The target is a bacterial toxin of the BrnT family, and the sequence used here may represent only one domain of it. The binder is an antibody Fv.

Target sequence: MQLRFEWHEEKAENNLKKHGISFEEAKTVFNDPLSITIPDTQHSDNEERYIDMGRSSQGQLLVVVYTERQANIRIISCRQATKTERKIYEQS

Starting design: VH: EVTLKESGPALVKPTQTLTLTCTFSGFLKLEYVREVGWIRQPPGKALEWLANIHINDDKSYNPSLKNRLTISKDTSKNQVVLTMTNMDPVDTATYYCARGKWALFVVWGQGTMVTVSS VL: DIQMTQSPSSLSASVGDRVTITCLASEDISNNLAWYQQKPGKAPKLLIYAADSLLSGVPSRFSGSGSGTDYTLTISSLQPEDFATYYCQQTYDELITFGGGTKVEIK

Predicted complex (target, then binder):
Amino acid sequence: MQLRFEWHEEKAENNLKKHGISFEEAKTVFNDPLSITIPDTQHSDNEERYIDMGRSSQGQLLVVVYTERQANIRIISCRQATKTERKIYEQS
Amino acid sequence: EVTLKESGPALVKPTQTLTLTCTFSGFLKLEYVREVGWIRQPPGKALEWLANIHINDDKSYNPSLKNRLTISKDTSKNQVVLTMTNMDPVDTATYYCARGKWALFVVWGQGTMVTVSS
Amino acid sequence: DIQMTQSPSSLSASVGDRVTITCLASEDISNNLAWYQQKPGKAPKLLIYAADSLLSGVPSRFSGSGSGTDYTLTISSLQPEDFATYYCQQTYDELITFGGGTKVEIK
Repeated sequence: MQLRFEWHEEKAENNLKKHGISFEEAKTVFNDPLSITIPDTQHSDNEERYIDMGRSSQGQLLVVVYTERQANIRIISCRQATKTERKIYEQS
Repeated sequence: EVTLKESGPALVKPTQTLTLTCTFSGFLKLEYVREVGWIRQPPGKALEWLANIHINDDKSYNPSLKNRLTISKDTSKNQVVLTMTNMDPVDTATYYCARGKWALFVVWGQGTMVTVSS
Repeated sequence: DIQMTQSPSSLSASVGDRVTITCLASEDISNNLAWYQQKPGKAPKLLIYAADSLLSGVPSRFSGSGSGTDYTLTISSLQPEDFATYYCQQTYDELITFGGGTKVEIK
């Protein structure tokens, strides 16, 4: 499966400063076969925006907000999962 | 625990249309599932992929069967439906639905046996 | 379509044996390969994805290797619960295809 990733570098820098998570690590969440996808309908006017929760290549459980068009993924933000979110992931 | 369960007729006559329903239950609702696929297995034979439906409603079909297959979903009912037209005895198989991501099938239903005979 | 050729179609082995199963793709699939285990009357279970990545909870005696067109599943020390049929699947193309299966039987 070949996914193409893109992001605004300024958003990636701000995310790293705010949350301590790089978008390079965030994109590895998409390799987690057990990840959960949540449509983000509250922020999506005709744009396919999603929230993925999954493990990165470094083993962290992350929550990644992104848009998708075909196989192109635009990462918007990323943070560590909360304790409650981790429980949901582990029960799925 | 997340479970998928296939439902539909156990017996179908040749030329009839088969309708199978995959129902999600437990913590993971269908609206959170990246893909759902249908795979069949004739008795004693290998697995054969039929169709996938993506979270954004994109669909893909096995090209050898594409004119006979339709996949759809209703997230409000947590159901994915497969129809297969013009059934033939060679279509006798166990039919599975599975939760998928990027062509991987990570959680499978128990399967439902469909026999096609006159 | 990408054709997957699995060998052997069956094998007999004893508990404790090292078992090797081969999967050949008709074209380069760039490590986009999965392995499934299926016991009689049961649905398949995913063991390995991306050629060599074990799914959480899969025993470490299972390993995957290979690249390009040639892939291998290895069970380092066969256990009684490992007698099953194993399938490979390419995950490279959206037109999904499986190998023909390898039945591992008790000797």

The site centres on the target loop from Asp32 to Ser35 and the strand that continues to Pro39. Around these lie the N-terminal residues Met1 to Leu3, a strand surface bearing Glu48, Tyr50, Asp52, Tyr66 and Glu68, and the C-terminal Gln91 and Ser92. Antibody residues carry the prefix H: for the heavy chain or L: for the light chain, and target residues have no prefix. Numbering is sequential along each chain and follows no antibody scheme.

Each design makes a swap in the working design, meaning the best one so far, and the swap is carried forward only if it ranks better. All structures and binding effects described here are computational estimates that experiments have yet to confirm.

## Design 1: H:E31D

The swap H:E31D in CDR-H1 ranks about level with the starting design. Glutamate only grazes Thr37 and Pro39, and aspartate does the same. Shortening the side chain while keeping its charge appears to matter little at the rim of the interface.

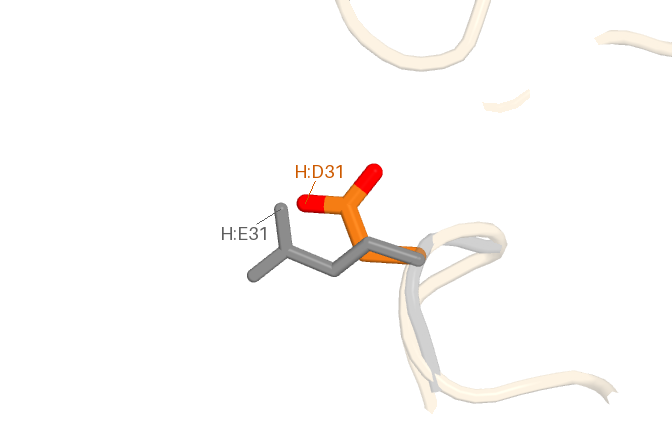
Close-up of H:E31D, with the old side chain gray and the new one orange; target residues, blue in other close-ups, are too distant to be drawn. Here and below, any dashes link polar atoms that lie close in one sampled model; the text follows the consensus of the predictions, so the two can differ.

## Design 2: H:W102M

With H:W102M in CDR-H3, the ranking is essentially unchanged. Tryptophan rests against Met1 and Leu3 and forms a hydrogen bond to the backbone of Phe30. Methionine keeps the nonpolar contacts but cannot donate that bond, which suggests that packing is the more important role here.

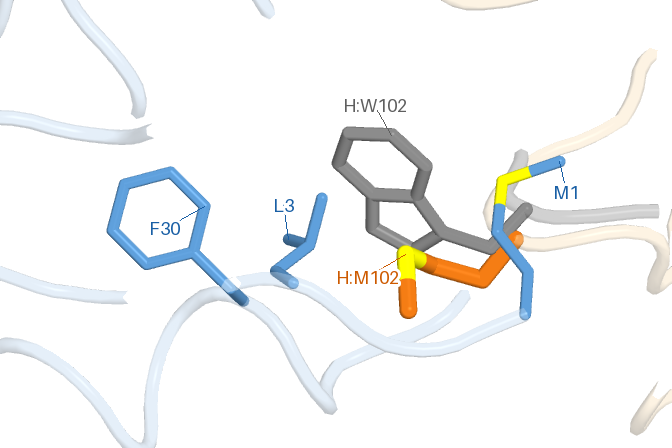
The H:W102M swap beside target Met1, Leu3 and Phe30.

## Design 3: H:L104Y

H:L104Y, also in CDR-H3, scores below the working design. Leucine makes only glancing contact with Pro33, and the tyrosine variant cannot be placed reliably on the target. The larger ring may be hard to accommodate in the loop, but the contacts do not establish a cause.

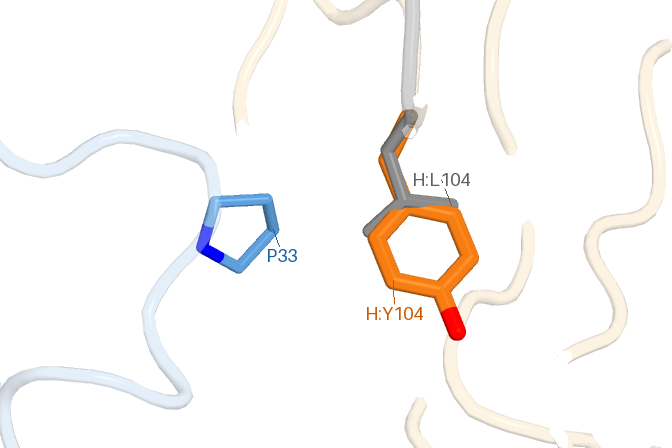
H:L104Y shown with target Pro33.

## Design 4: H:F27V

The design carrying H:F27V in CDR-H1 scores on a par with the working design. Both phenylalanine and valine lie against Gln91 in the target's C-terminal helix. A smaller hydrophobic side chain seems sufficient for this contact, although it offers no advantage.

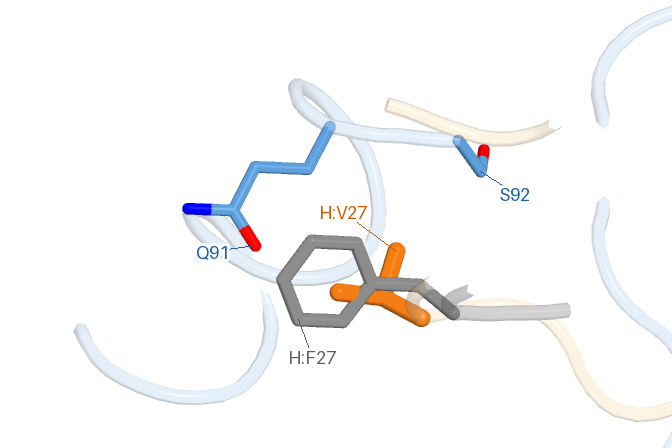
H:F27V next to target Gln91 and Ser92.

## Design 5: L:T91N

In CDR-L3, L:T91N leaves the ranking about where it was. Threonine forms a main-chain hydrogen bond with the backbone of Met1, which another small polar residue could in principle preserve. The modelled asparagine complex is too uncertain, however, to show whether the bond survives.

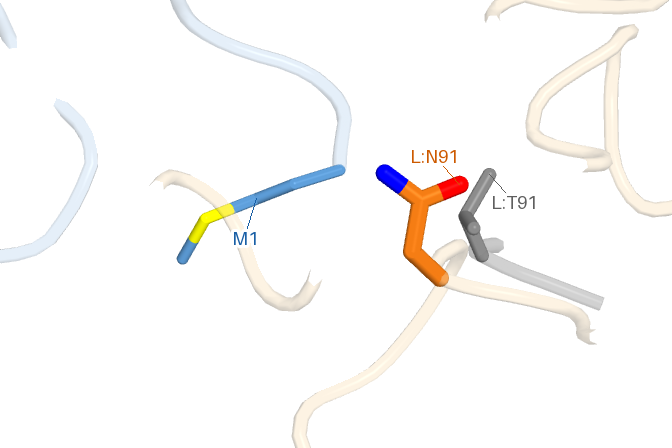
The L:T91N swap with target Met1.

## Design 6: L:T91W

L:T91W, at the same position, ranks worse. The backbone pairing that threonine makes with Met1 cannot be assessed in this variant, because no dependable binding geometry emerges. Since asparagine holds its rank, the bulk of the indole ring is a plausible cause.

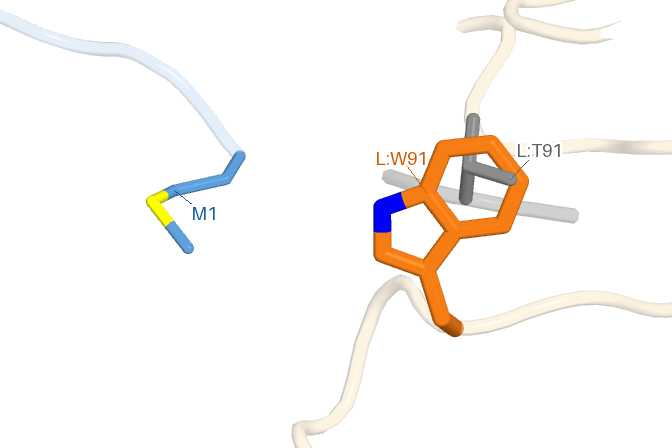
L:T91W viewed alongside target Met1.

## Design 7: H:W102L

H:W102L scores neither clearly above nor below the working design. Leucine retains the contact with Leu3 but gives up tryptophan's packing against Met1 and its hydrogen bond to Phe30. Together with the methionine result, this suggests that the position accepts hydrophobic side chains of quite different shapes.

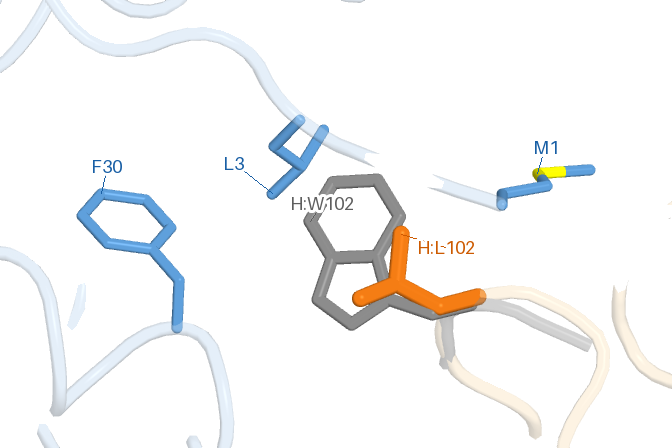
H:W102L among target Met1, Leu3 and Phe30.

## Design 8: H:E31L

Removing a charge with H:E31L makes no appreciable difference to the ranking. Glutamate brushes Thr37 and Pro39, whereas leucine brushes only Pro39. Elsewhere, H:Leu28 loses its contact with Ile36 and H:Asn56 its hydrogen bond to Glu48, without evident cost. The acid at this peripheral position therefore appears dispensable.

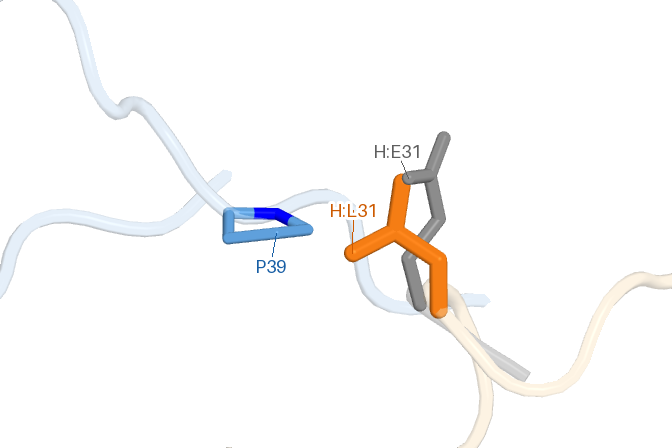
The H:E31L swap near target Pro39.

## Design 9: H:R99F

The CDR-H3 swap H:R99F ranks worse than the working design. Arginine donates hydrogen bonds to the backbone of Leu34 and Ser35 in the central loop, and a phenylalanine side chain has no equivalent donor. The variant's placement is unresolved, but losing this polar hold on the loop is a likely explanation.

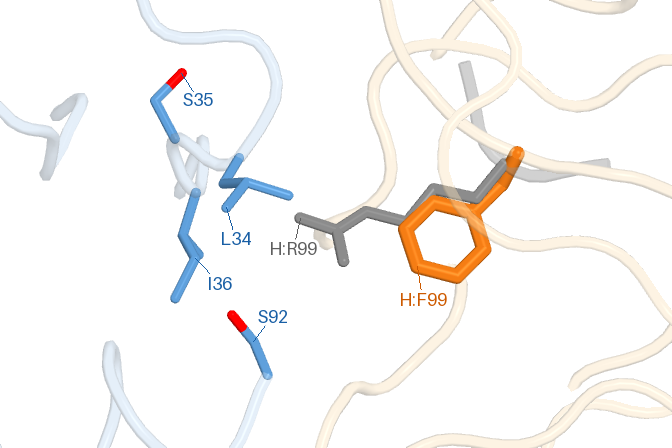
H:R99F with target Leu34, Ser35, Ile36 and Ser92.

## Design 10: H:I55Y

With H:I55Y in CDR-H2, the antibody scores below the working design. Isoleucine sits on a patch formed by Thr37, Pro39 and Tyr50, while the tyrosine variant yields no trustworthy arrangement of the complex. The patch may suit a compact aliphatic group better than a long ring with a polar tip.

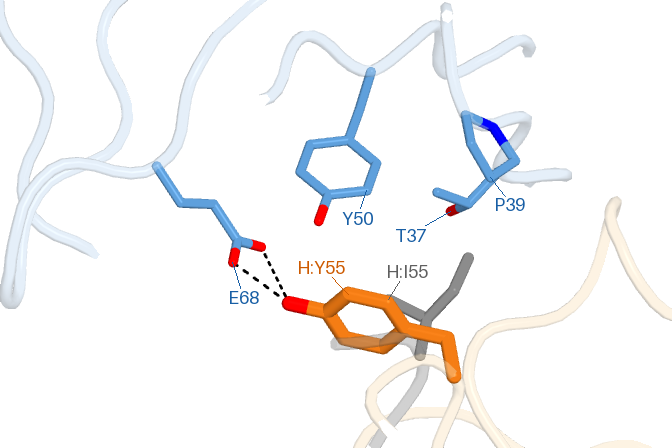
H:I55Y beside target Thr37, Pro39, Tyr50 and Glu68.

## Design 11: H:V106A

H:V106A in CDR-H3 ranks better, and this variant becomes the working design. Alanine contacts Pro33 and Leu34 just as valine does, and L:Leu55 now also meets Pro33. Trimming the side chain to a methyl group may let the target loop settle closer to the light chain. A smaller residue can thus keep its own partners while a different part of the binder gains one.

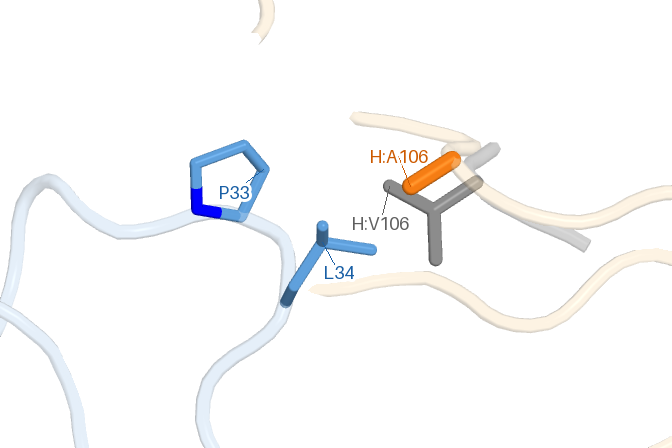
The H:V106A swap against target Pro33 and Leu34.

## Design 12: H:W102F

Added to the design that now carries H:Ala106, H:W102F ranks about the same. In this background tryptophan packs against Met1, Leu3 and Phe30, and phenylalanine reproduces that packing without the hydrogen bond to the Phe30 backbone. Once again the bond seems to contribute little, and tryptophan stays in place.

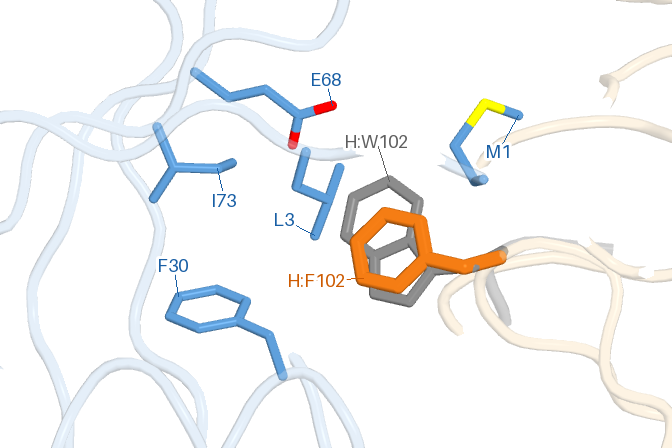
H:W102F with target Met1, Leu3, Phe30, Glu68 and Ile73.

## Design 13: H:V107I

The ranking hardly moves with H:V107I, at the end of CDR-H3. Valine only skims Leu34, and isoleucine has no persistent contact with the target. The added carbon apparently finds no target surface to cover.

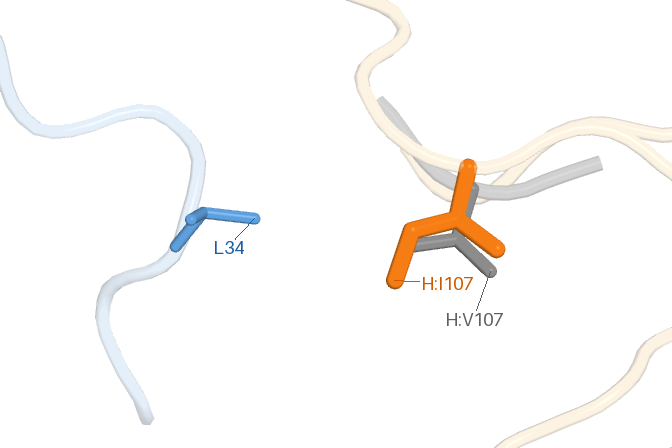
H:V107I shown near target Leu34.

## Design 14: H:A106I

H:A106I scores far below the working design. Alanine fits against Pro33 and Leu34, but with isoleucine the complex has no well-defined predicted structure. The order at this position follows size, with alanine ahead of valine and isoleucine well behind alanine. This points to a tight space in which extra bulk obstructs the target loop.

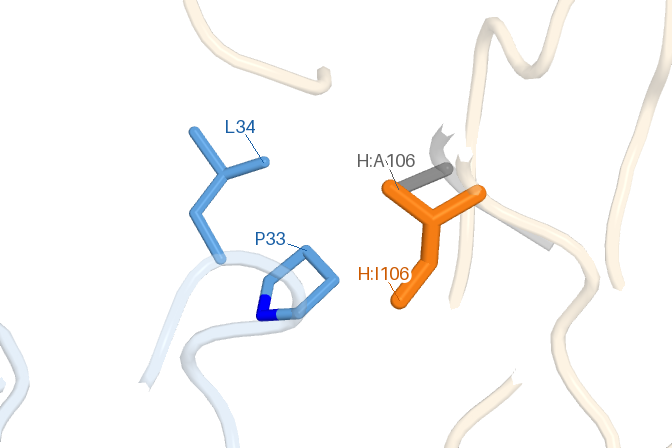
The H:A106I swap beside target Pro33 and Leu34.

## Design 15: L:Y49F

The framework swap L:Y49F ranks alongside the working design. Tyrosine and phenylalanine both lie against Asn31 and Pro33. Their shared aromatic ring probably supplies the contact, with little help from the hydroxyl group.

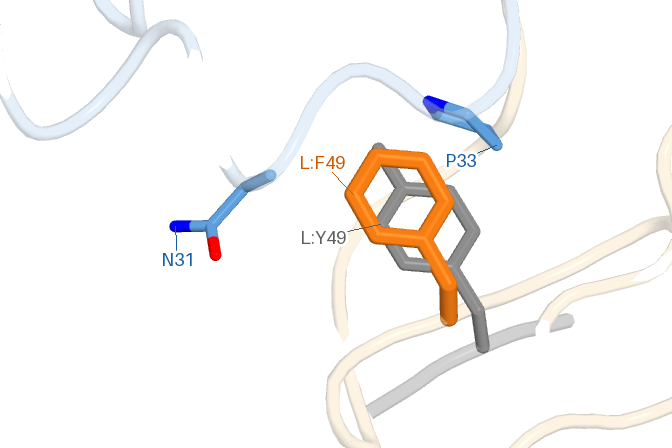
L:Y49F with target Asn31 and Pro33.

## Design 16: H:K101H

H:K101H in CDR-H3 scores far above the working design and is carried forward with H:V106A. Lysine forms hydrogen bonds to Ser35 and the backbone of Asp32, as well as a salt bridge with Asp52. Histidine exchanges these for packing against Pro33 and Ser35. Elsewhere, H:Trp102 gains a main-chain hydrogen bond with the Met1 backbone and a contact with Glu68, while L:Asn32 gains a hydrogen bond to Gln2.

Burying lysine means stripping water from a charge and immobilising a flexible chain, costs that its polar bonds may not fully repay. A compact ring may avoid some of these costs and seat the antibody better against the target's N-terminus. The local and more distant effects arrive together, so their contributions cannot be separated.

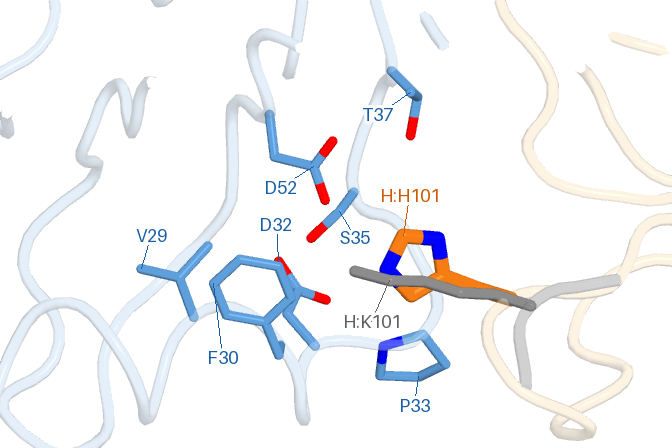
H:K101H amid target Val29, Phe30, Asp32, Pro33, Ser35, Thr37 and Asp52.

## Design 17: L:T91L

L:T91L ranks worse than the updated working design. Leucine keeps threonine's backbone hydrogen bond with Met1, but the main-chain bond between H:Trp102 and Met1 is lost. A larger nonpolar side chain may disturb the way the target's N-terminus sits between the antibody chains, a reading that also fits the earlier result for L:T91W.

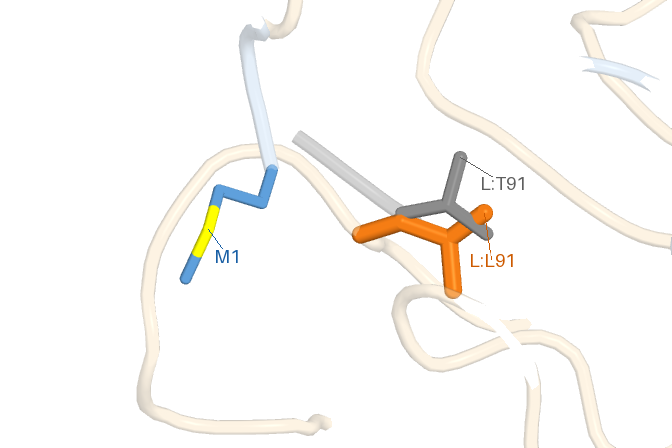
The L:T91L swap next to target Met1.

## The resulting interface

The best design overall is design 16, H:V106A/H:K101H, which ranks far better than the starting design and has a confidently predicted interface.

Final design: VH: EVTLKESGPALVKPTQTLTLTCTFSGFLKLEYVREVGWIRQPPGKALEWLANIHINDDKSYNPSLKNRLTISKDTSKNQVVLTMTNMDPVDTATYYCARGHWALFAVWGQGTMVTVSS VL: DIQMTQSPSSLSASVGDRVTITCLASEDISNNLAWYQQKPGKAPKLLIYAADSLLSGVPSRFSGSGSGTDYTLTISSLQPEDFATYYCQQTYDELITFGGGTKVEIK

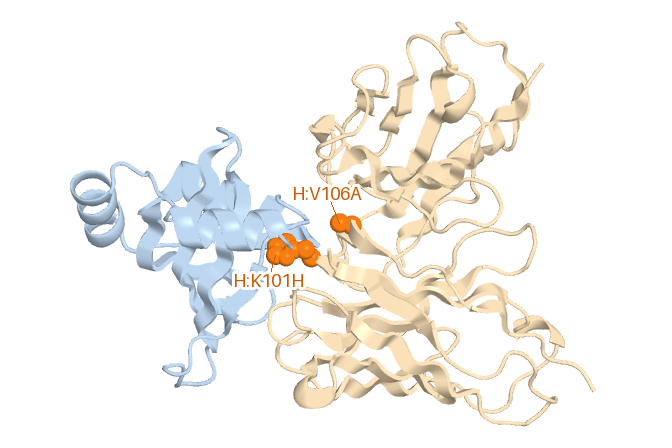
The whole final complex, with the target pale blue, the antibody pale orange and the side chains of H:V106A/H:K101H as orange spheres.

The predictions favor a binder that fits closely around the target loop from Pro33 to Ser35. The preferred residues there are the very small H:Ala106, the compact ring of H:His101 and the hydrogen-bond donor H:Arg99, which holds the loop's backbone. H:Leu104, L:Leu46, L:Leu55 and L:Tyr49 complete a largely nonpolar surround for Pro33, and phenylalanine serves about as well at the last of these positions.

At the target's N-terminus, predicted binding involves backbone pairing by H:Trp102 and L:Thr91 with Met1, and by L:Tyr92 with Gln2. A small polar residue is favored at L:Thr91. Several hydrophobic side chains can stand in for H:Trp102, although all were examined before H:K101H was introduced. On the strand surface, the aliphatic H:Ile55 is preferred to tyrosine. Nearby, H:Tyr32 pairs with the backbone of Thr37 and H:Arg34 forms a salt bridge with Glu68, but no swap tests their importance.

The swaps tried at H:Phe27, H:Glu31 and H:Val107 offer little. The predictions argue against replacing H:Arg99 with a nonpolar ring, and against adding bulk at H:Ile55, H:Leu104, L:Thr91 and, above all, H:Ala106.